Antibody Fv variants against a cyanovirin-N domain protein

A proline, the second of an adjacent pair in a surface loop, marks the binding site on this cyanovirin-N domain-containing protein from Sphingomonadales. Around it lie hydrophobic side chains and several lysines and arginines. All structures and binding effects described here are computed predictions, and none comes from an experiment.

Target sequence: MILSATGTVAQDRDRDDGYYGGMDLHLVCYGEGEKPNVQTVPIFHWSRRHHEFDTDYATVMSRRQFDSIVQIDIHGDEGHIWLPKKLIPPIHSGGQDGWWELHDLQVGYSEIHAKYRLNGLNKPKVKINRQTGHISVDGIEDFRGTCEEHNSGEQRRF

Starting Fv: VH: QVQLVQSGAEVKKPGASVKVSCKASGYTFTDYYIHWVRQAPGQGLEWMGYIDLNDGITSYHQNFKDRVTMTRDTSISTAYMELSRLRSDDTAVYYCARGPITGFEQGGMDIWGQGTTVTVSS VL: DIVMSQSPSSLSASVGDRVTITCKSSQSLYDDYYDRNLLAWYQQKPGKSPKLLIYWASTRASGVPDRFSGSGSGTDFTLTISSLQPEDFATYYCQQSSDGYTFGQGTKLEIK

Predicted complex (target, then binder):
């Protein structure tokens, strides 16, 4: 019985996997969006002088959830996110047919990070876990879901 | 007091350029778009474009995209519109108007400048 | 561009009258992001800047008298002045913000 322990220093590659150049990836992500919801509601005050209710109005801010889908398309160093109309403010710049360019795209070993810009105050951040398929999009509106790819058989989901 | 104050009237010859200023006060300048809208004598309102005052990105109507430049100087809360290669049919009153970037609390162009008359004649 | 058509182009009315102005768009102005119709109404008096009256088709802007009301959805919209006042004689514009920005051609309201 021979244990061969040749004392080679295993090169500990601290793999900065922030770049996988040349990747082609198409993801369909199912989940929920969430956005501000604004309502104007009547407020009634009893008037002792007039023996009647007076009507005033108030604005109520809340958040509204809805089922949604987003898509991620990556070709080489470029990426785009497809958004449904419920996630696109009408006051925006850029974008075409629901597709928005991804900026600061980083495709790491375990995670994908990117941003996109809908307008000056609405610049959502995208984070995708490549092992679980979980996606989060964080902006004025939010999205949470799970992504799938049609390229099967990998240890990573994509 | 929330207001937009524009630069004074201009008289220009065809082929020249004009630059109109729009100074904001009384609110957070960079939370809004500034829209530019013109009105020829006896005519309706014509939207020209907007500038996102937060990051300076612009969107121009197709009719103006090759002649208009919209800019801002956040240090003095002022937006600018420059129209080049002026023609006689560019004679109009030019307005700046603010609109909200997020738009959840209110809509529309709620504050307008007083207008700047630009006359283009030979 | 979304085309905005106003009717009538001009209108004569008396103080106290109920006035109705219509605005039609070439496509729906309903917006799924805000869950609103993105239509606004403006009032403009001669020599003055436009003043916002109504946004989201039916929401009155701050300080606008309750005799002004907006209604409609999709492609068909109406501005109503329930009891006309002397200060209401002006030109009225509708404006869409669903896809770019487009104003209607205006409706001039004159004293009879």
């Amino acid at each position: 019985m021979i244990l061969s322990a040749t004392g080679t220093v295993a090169q500990d590659r601290d793999r900065d996997d922030g770049y996988y150049g040349g990747m082609d990836l198409h993801l369909v992500c199912y989940g929920e969006g969430e956005k501000p919801n604004v309502q104007t509601v009547p407020i009634f005050h009893w008037s002792r002088r007039h023996h009647e209710f007076d009507t005033d109005y108030a604005t109520v801010m809340s958040r509204r959830q809805f089922d949604s889908i987003v898509q991620i398309d990556i070709h080489g160093d470029e990426g785009h996110i497809w958004l449904p109309k419920k996630l696109i403010p009408p006051i925006h710049s850029g974008g075409q047919d629901g597709w928005w360019e991804l900026h600061d795209l980083q495709v790491g070993y375990s995670e994908i990070h990117a941003k996109y810009r809908l307008n000056g105050l609405n610049k959502p951040k995208v984070k995708i876990n490549r092992q679980t398929g979980h996606i989060s999009v964080d902006g004025i509106e939010d999205f949470r879901g799970t992504c799938e790819e049609h390229n099967s058989g990998e240890q990573r989901r994509f | 007091q929330v207001q937009l104050v524009q630069s004074g009237a201009e008289v220009k010859k065809p082929g020249a350029s004009v630059k109109v200023s729009c100074k904001a006060s009384g609110y957070t300048f960079t939370d809004y778009y500034i829209h530019w809208v013109r009105q020829a004598p006896g005519q309706g309102l014509e939207w020209m474009g907007y500038i996102d005052l937060n990051d300076g990105i612009t969107s121009y109507h197709q009719n103006f995209k090759d002649r208009v430049t919209m800019t801002r100087d956040t240090s003095i809360s002022t937006a600018y519109m420059e129209l080049s290669r002026l023609r006689s049919d560019d004679t109009a009153v030019y307005y700046c108007a603010r609109g909200p970037i997020t738009g959840f609390e209110q809509g529309g162009m709620d504050i307008w400048g007083q207008g700047t008359t630009v006359t283009v004649s030979s | 561009d979304i085309v905005m058509s106003q009717s009538p182009s001009s209108l004569s009315a008396s103080v106290g009258d109920r006035v109705t102005i219509t605005c039609k768009s070439s496509q729906s102005l309903y917006d799924d992001y805000y869950d609103r119709n993105l239509l606004a109404w403006y009032q403009q008096k001669p020599g003055k800047s436009p003043k916002l009256l109504i946004y989201w088709a039916s929401t009155r802007a701050s300080g606008v008298p309750d005799r002004f009301s907006g209604s409609g959805s999709g492609t068909d919209f109406t501005l109503t002045i329930s009891s006309l006042q002397p200060e209401d004689f002006a030109t009225y514009y509708c404006q869409q913000s669903s896809d770019g920005y487009t104003f209607g051609q205006g409706t001039k309201l004159e004293i009879k």

Binder residues carry the prefix VH or VL, and unprefixed residues belong to the target. Numbering runs sequentially along each chain and follows no antibody scheme. Each candidate is made from the parent, meaning the best design so far, and is compared with it.

1. The binder bearing VL D31Y and VL Y33D is predicted to underperform the parent, which stays. In the parent, VL Y33 in CDR-L1 lies along the target loop from L87 to P90 and hydrogen bonds to E141. Aspartate trades these contacts for salt bridges with K35, R64 and K86, while the new VL Y31 reaches I88, P89 and P90. The added charge pairs apparently do not make up for the rearrangement, though either change could be responsible.

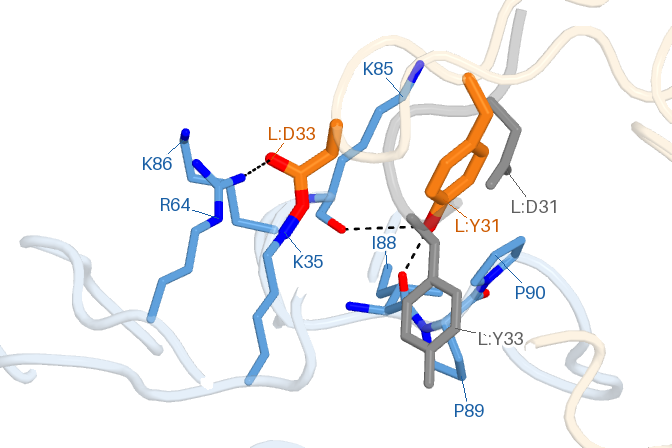
VL Y33D and VL D31Y near target K35, R64, K86 and P90, with the old binder laid onto the new pose, old side chains gray, new ones orange and target residues blue. Throughout, dashed lines are the polar contacts of just the one model drawn; the discussion ignores those that don't recur across predictions.

2. Predicted affinity following VL D31Y alone decreases relative to the parent, and the change is dropped. The aspartate rests against P90. Tyrosine keeps that contact, extends to P89 and hydrogen bonds to the I88 backbone, so the contacts do not explain the loss. This change may account for some of the loss in candidate 1.

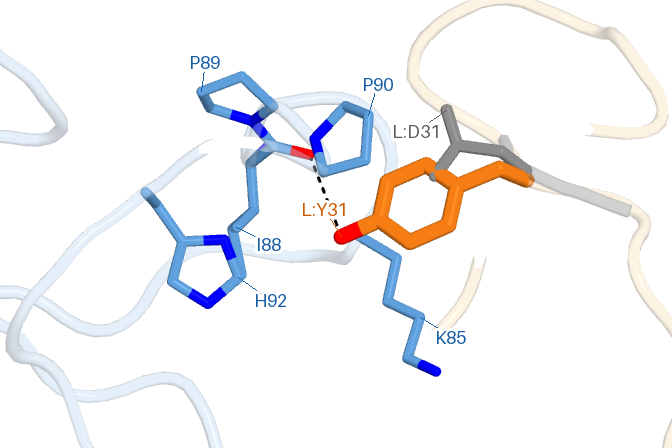
VL D31Y beside target I88, P89 and P90.

3. Next to the parent, the VH I101L variant is predicted to bind better, and it becomes the parent. Both isomers sit against N119 and L121 from CDR-H3. With leucine, VH D31 also meets L121, VH Y50 meets I91, and VH Y33 hydrogen bonds to the I91 backbone. Moving the branch point outward may let neighbouring loops settle closer in this background.

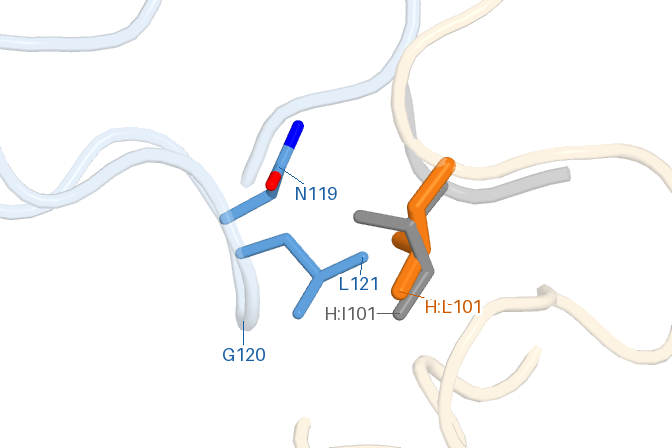
VH I101L beside target N119, G120 and L121.

4. The candidate bearing VH D52E performs like the parent in the model and is not kept. The CDR-H2 aspartate forms a salt bridge with R117 and a hydrogen bond to the G120 backbone, whereas the longer glutamate only leans on G120. VH D55 gains a salt bridge with K123, which may offset the loss.

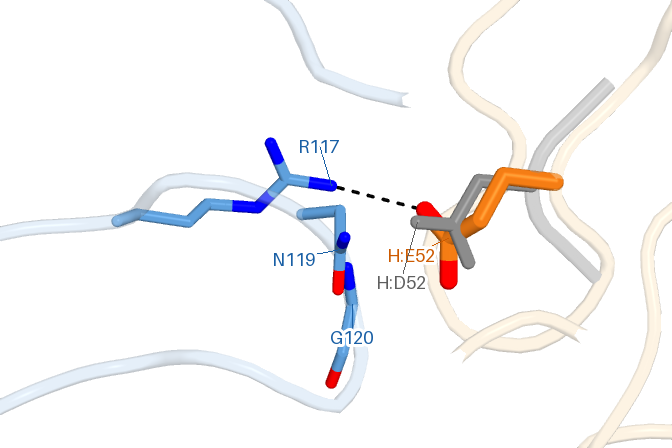
VH D52E beside target R117, N119 and G120.

5. Following VH D31E, computed affinity is maintained, and the parent stays. Either acid at this CDR-H1 position touches L121. A leucine offers the charge no partner, so the extra methylene probably has little to gain.

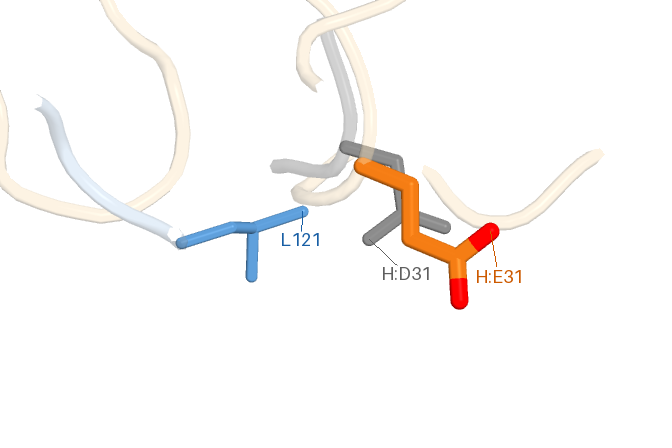
VH D31E beside target L121.

6. Compared with the parent, the variant with VH N54Y and VH D55T is expected to bind far worse, and it is set aside. The tyrosine keeps the asparagine's contact with G120 and adds R117. Threonine still touches R117 but cannot replace the aspartate's salt bridge, and VL D35 loses its bridge to K86. Removing a charge partner of R117 is a plausible cause, although the bulkier tyrosine may contribute.

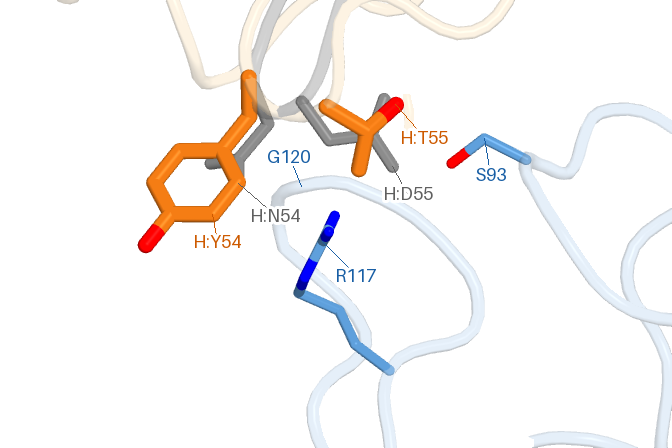
VH N54Y and VH D55T near target S93, R117 and G120, with the old binder laid onto the new pose.

7. The binder bearing VH P100S and VL D35E is predicted to outperform the parent, and both changes are carried forward. The CDR-H3 proline has no lasting contact with the target and the serine only grazes I91, but the adjacent VH L101 gains a backbone hydrogen bond to N119, and VH F104 reaches M61. VL E35 keeps the salt bridges with K35 and R64, gives up the one with K86 and lies against R64. A freer CDR-H3 backbone or the longer acid could each help, and their effects are not separated.

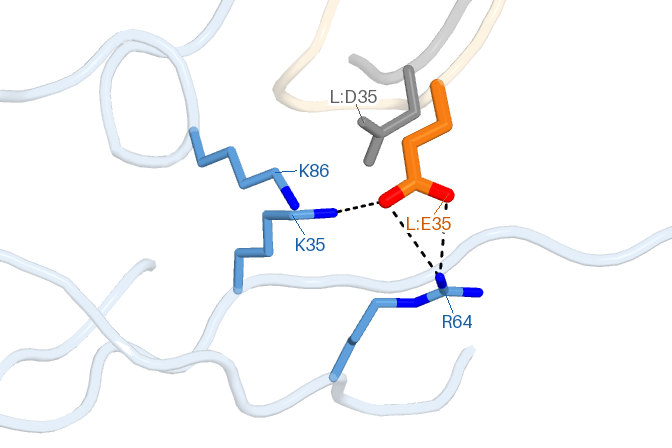
VL D35E beside target K35, R64 and K86.

8. With VH D55T and VL R36F, modelled affinity falls far below that of the parent, and neither change is kept. Threonine again loses the salt bridge with R117. Phenylalanine stays against V38 but cannot donate the arginine's hydrogen bond to its backbone. The binder also shifts on the target, and CDR-H2 loses hydrogen bonds to the H92 and G120 backbones. A second large loss involving VH D55T suggests that the acid matters, though the change is not tested alone.

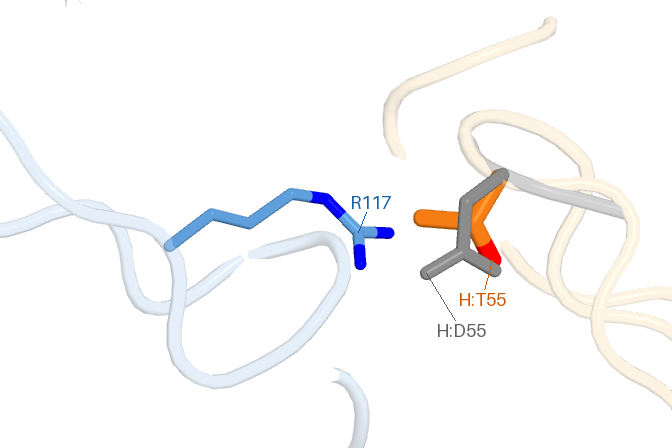
VH D55T beside target R117, with the old binder laid onto the new pose.

9. Next to the parent, the variant with VH T30F and VL L38W is predicted to bind far worse, and it is dropped. VH T30 in CDR-H1 brushes L121, while phenylalanine there finds no stable contact. Tryptophan at VL 38 touches P90 as leucine does, but the contacts of CDR-L1 rearrange: VL D31 leaves P90, VL D32 leaves K85, and VL Y33 gains hydrogen bonds to the K35 and R64 backbones. The large ring may crowd this loop, although a cost from VH T30F cannot be excluded.

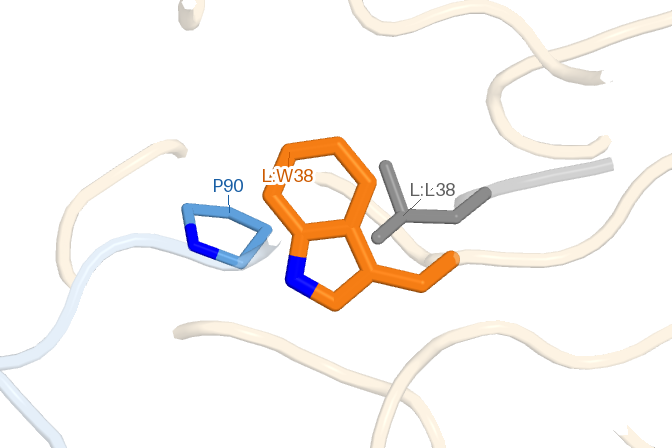
VL L38W beside target P90.

10. The candidate bearing VH G99E and VL Y34V outperforms the parent in the prediction and replaces it. Glutamate reaches I91 from a CDR-H3 position where glycine makes no persistent contact. Valine keeps the tyrosine's contact with P90 but not with V38, and VH Y50 loses its hydrogen bond to the H92 backbone. The gain could come from covering more of I91, from a more compact side chain at P90, or from both.

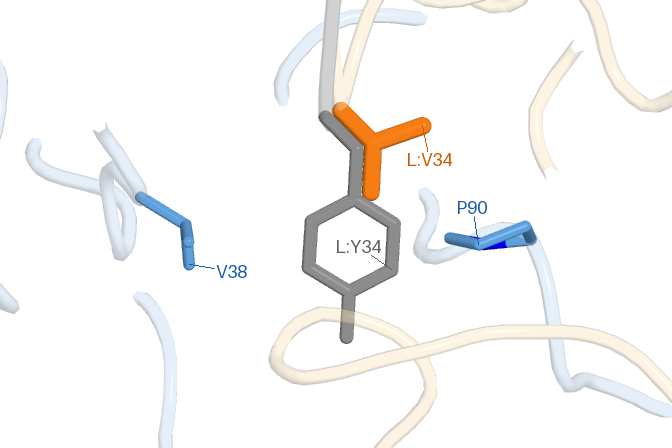
VL Y34V beside target V38 and P90.

11. Following VH L101D and VH F104Y, predicted affinity decreases, and the parent stays. Aspartate gives up the leucine's close fit against N119 and L121 and its backbone hydrogen bond to N119, and only skims I91 and L121. Tyrosine keeps the phenylalanine's contacts with P36 and I140 but meets V38 in place of M61. A short, charged side chain beside hydrophobic L121 seems the likelier cause, though the added hydroxyl may also matter.

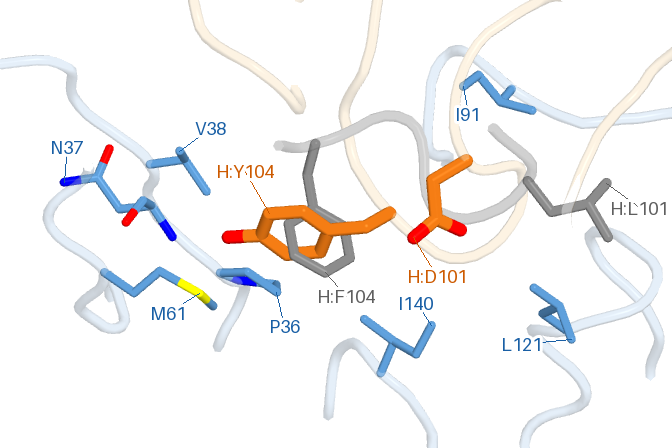
VH L101D and VH F104Y among target P36, V38, M61, I91, L121 and I140.

12. The variant with VH F104M and VL L38V is expected to bind about as well as the parent, and it is not carried forward. Methionine keeps P36 and exchanges M61 and I140 for N37 and V38. The shorter valine nearly loses touch with P90, while VH Y50 regains its hydrogen bond to the H92 backbone. In this combination, neither a ring at VH 104 nor a close fit at VL 38 appears essential.

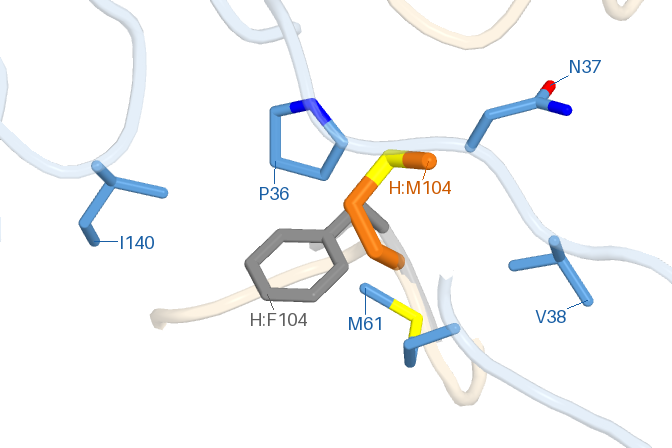
VH F104M among target P36, N37, V38, M61 and I140.

13. The binder bearing VH Y33V and VH L101I is modelled to perform like the parent, which is retained. Valine in CDR-H1 keeps little of the tyrosine's contact with I91. Isoleucine preserves the leucine's contacts with N119 and L121, backbone hydrogen bond included, and VH Y50 again bonds to the H92 backbone. The advantage of leucine in candidate 3 may depend on the surrounding residues, or the valine may mask its loss.

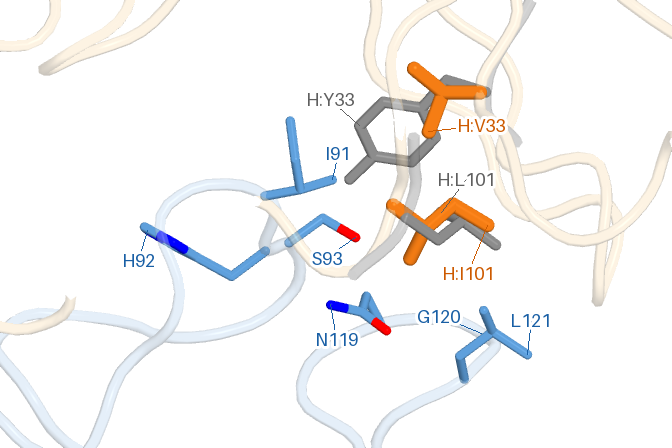
VH Y33V and VH L101I near target I91, H92, N119 and L121.

14. With the parent as reference, computed affinity following VH I57F and VL L38F decreases sharply, and both changes are dropped. Phenylalanine at VH 57 in CDR-H2 keeps the isoleucine's contact with R117 and adds S93, and phenylalanine at VL 38 still meets P90. These contacts do not account for the loss. Crowding at VL 38 would fit both the tryptophan result and the tolerance of valine, but each of those comes with a second change too.

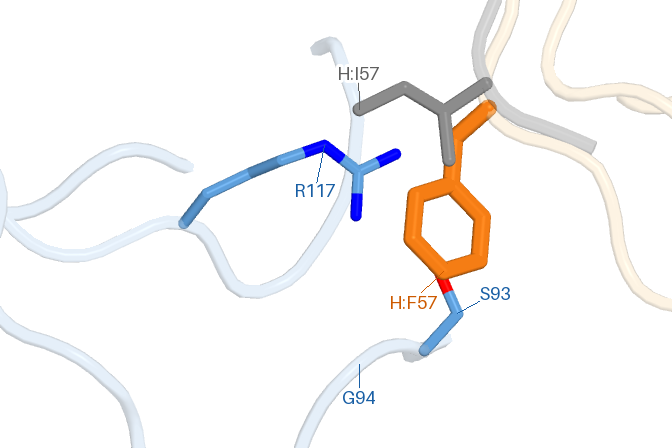
VH I57F beside target S93, G94 and R117.

The best design overall is candidate 10, which carries VH G99E, VH P100S, VH I101L, VL Y34V and VL D35E. It is predicted to bind far better than the starting Fv, and its interface is modelled with confidence.

Final Fv: VH: QVQLVQSGAEVKKPGASVKVSCKASGYTFTDYYIHWVRQAPGQGLEWMGYIDLNDGITSYHQNFKDRVTMTRDTSISTAYMELSRLRSDDTAVYYCARESLTGFEQGGMDIWGQGTTVTVSS VL: DIVMSQSPSSLSASVGDRVTITCKSSQSLYDDYVERNLLAWYQQKPGKSPKLLIYWASTRASGVPDRFSGSGSGTDFTLTISSLQPEDFATYYCQQSSDGYTFGQGTKLEIK

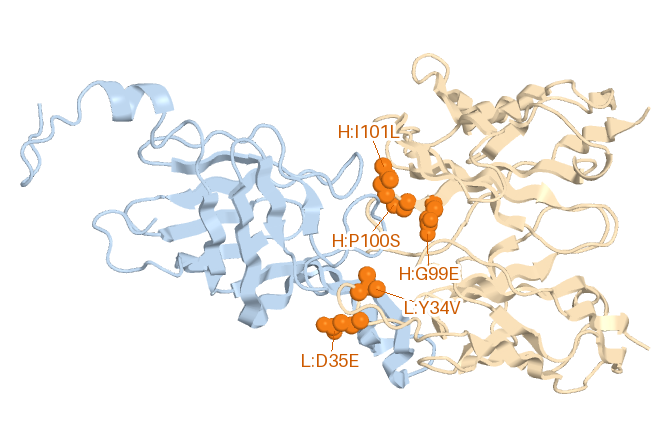
The whole final complex, with the target pale blue, the binder pale orange and the side chains that differ from the start as orange spheres.

The predictions favor a binder that covers the target loop around P90 and I91 and places acids against the basic residues nearby. In CDR-L1, the best design lays VL Y33 along L87 to P90 with a hydrogen bond to E141, and sets the aliphatic VL V34 and VL L38 against P90. VL E35 pairs with K35 and R64, and VL R36 donates a hydrogen bond to the V38 backbone. In CDR-H2, VH D52 and VH D55 pair with R117, and the bridge from VH D55 appears the harder to spare. In CDR-H3, the favored arrangement has glutamate at VH 99 against I91, serine at VH 100, an aliphatic residue such as leucine at VH 101 against N119 and L121, and phenylalanine or methionine at VH 104 against P36.

The predictions disfavor tyrosine at VL 31. On the weaker evidence of paired changes, they also argue against removing the acid at VH 55, putting aspartate at VH 101 and putting an aromatic ring at VL 38. New rings at VH 30, VH 54, VH 57 and VL 36 appear only in pairs with large predicted losses, so added bulk calls for caution at this site even where it adds contacts.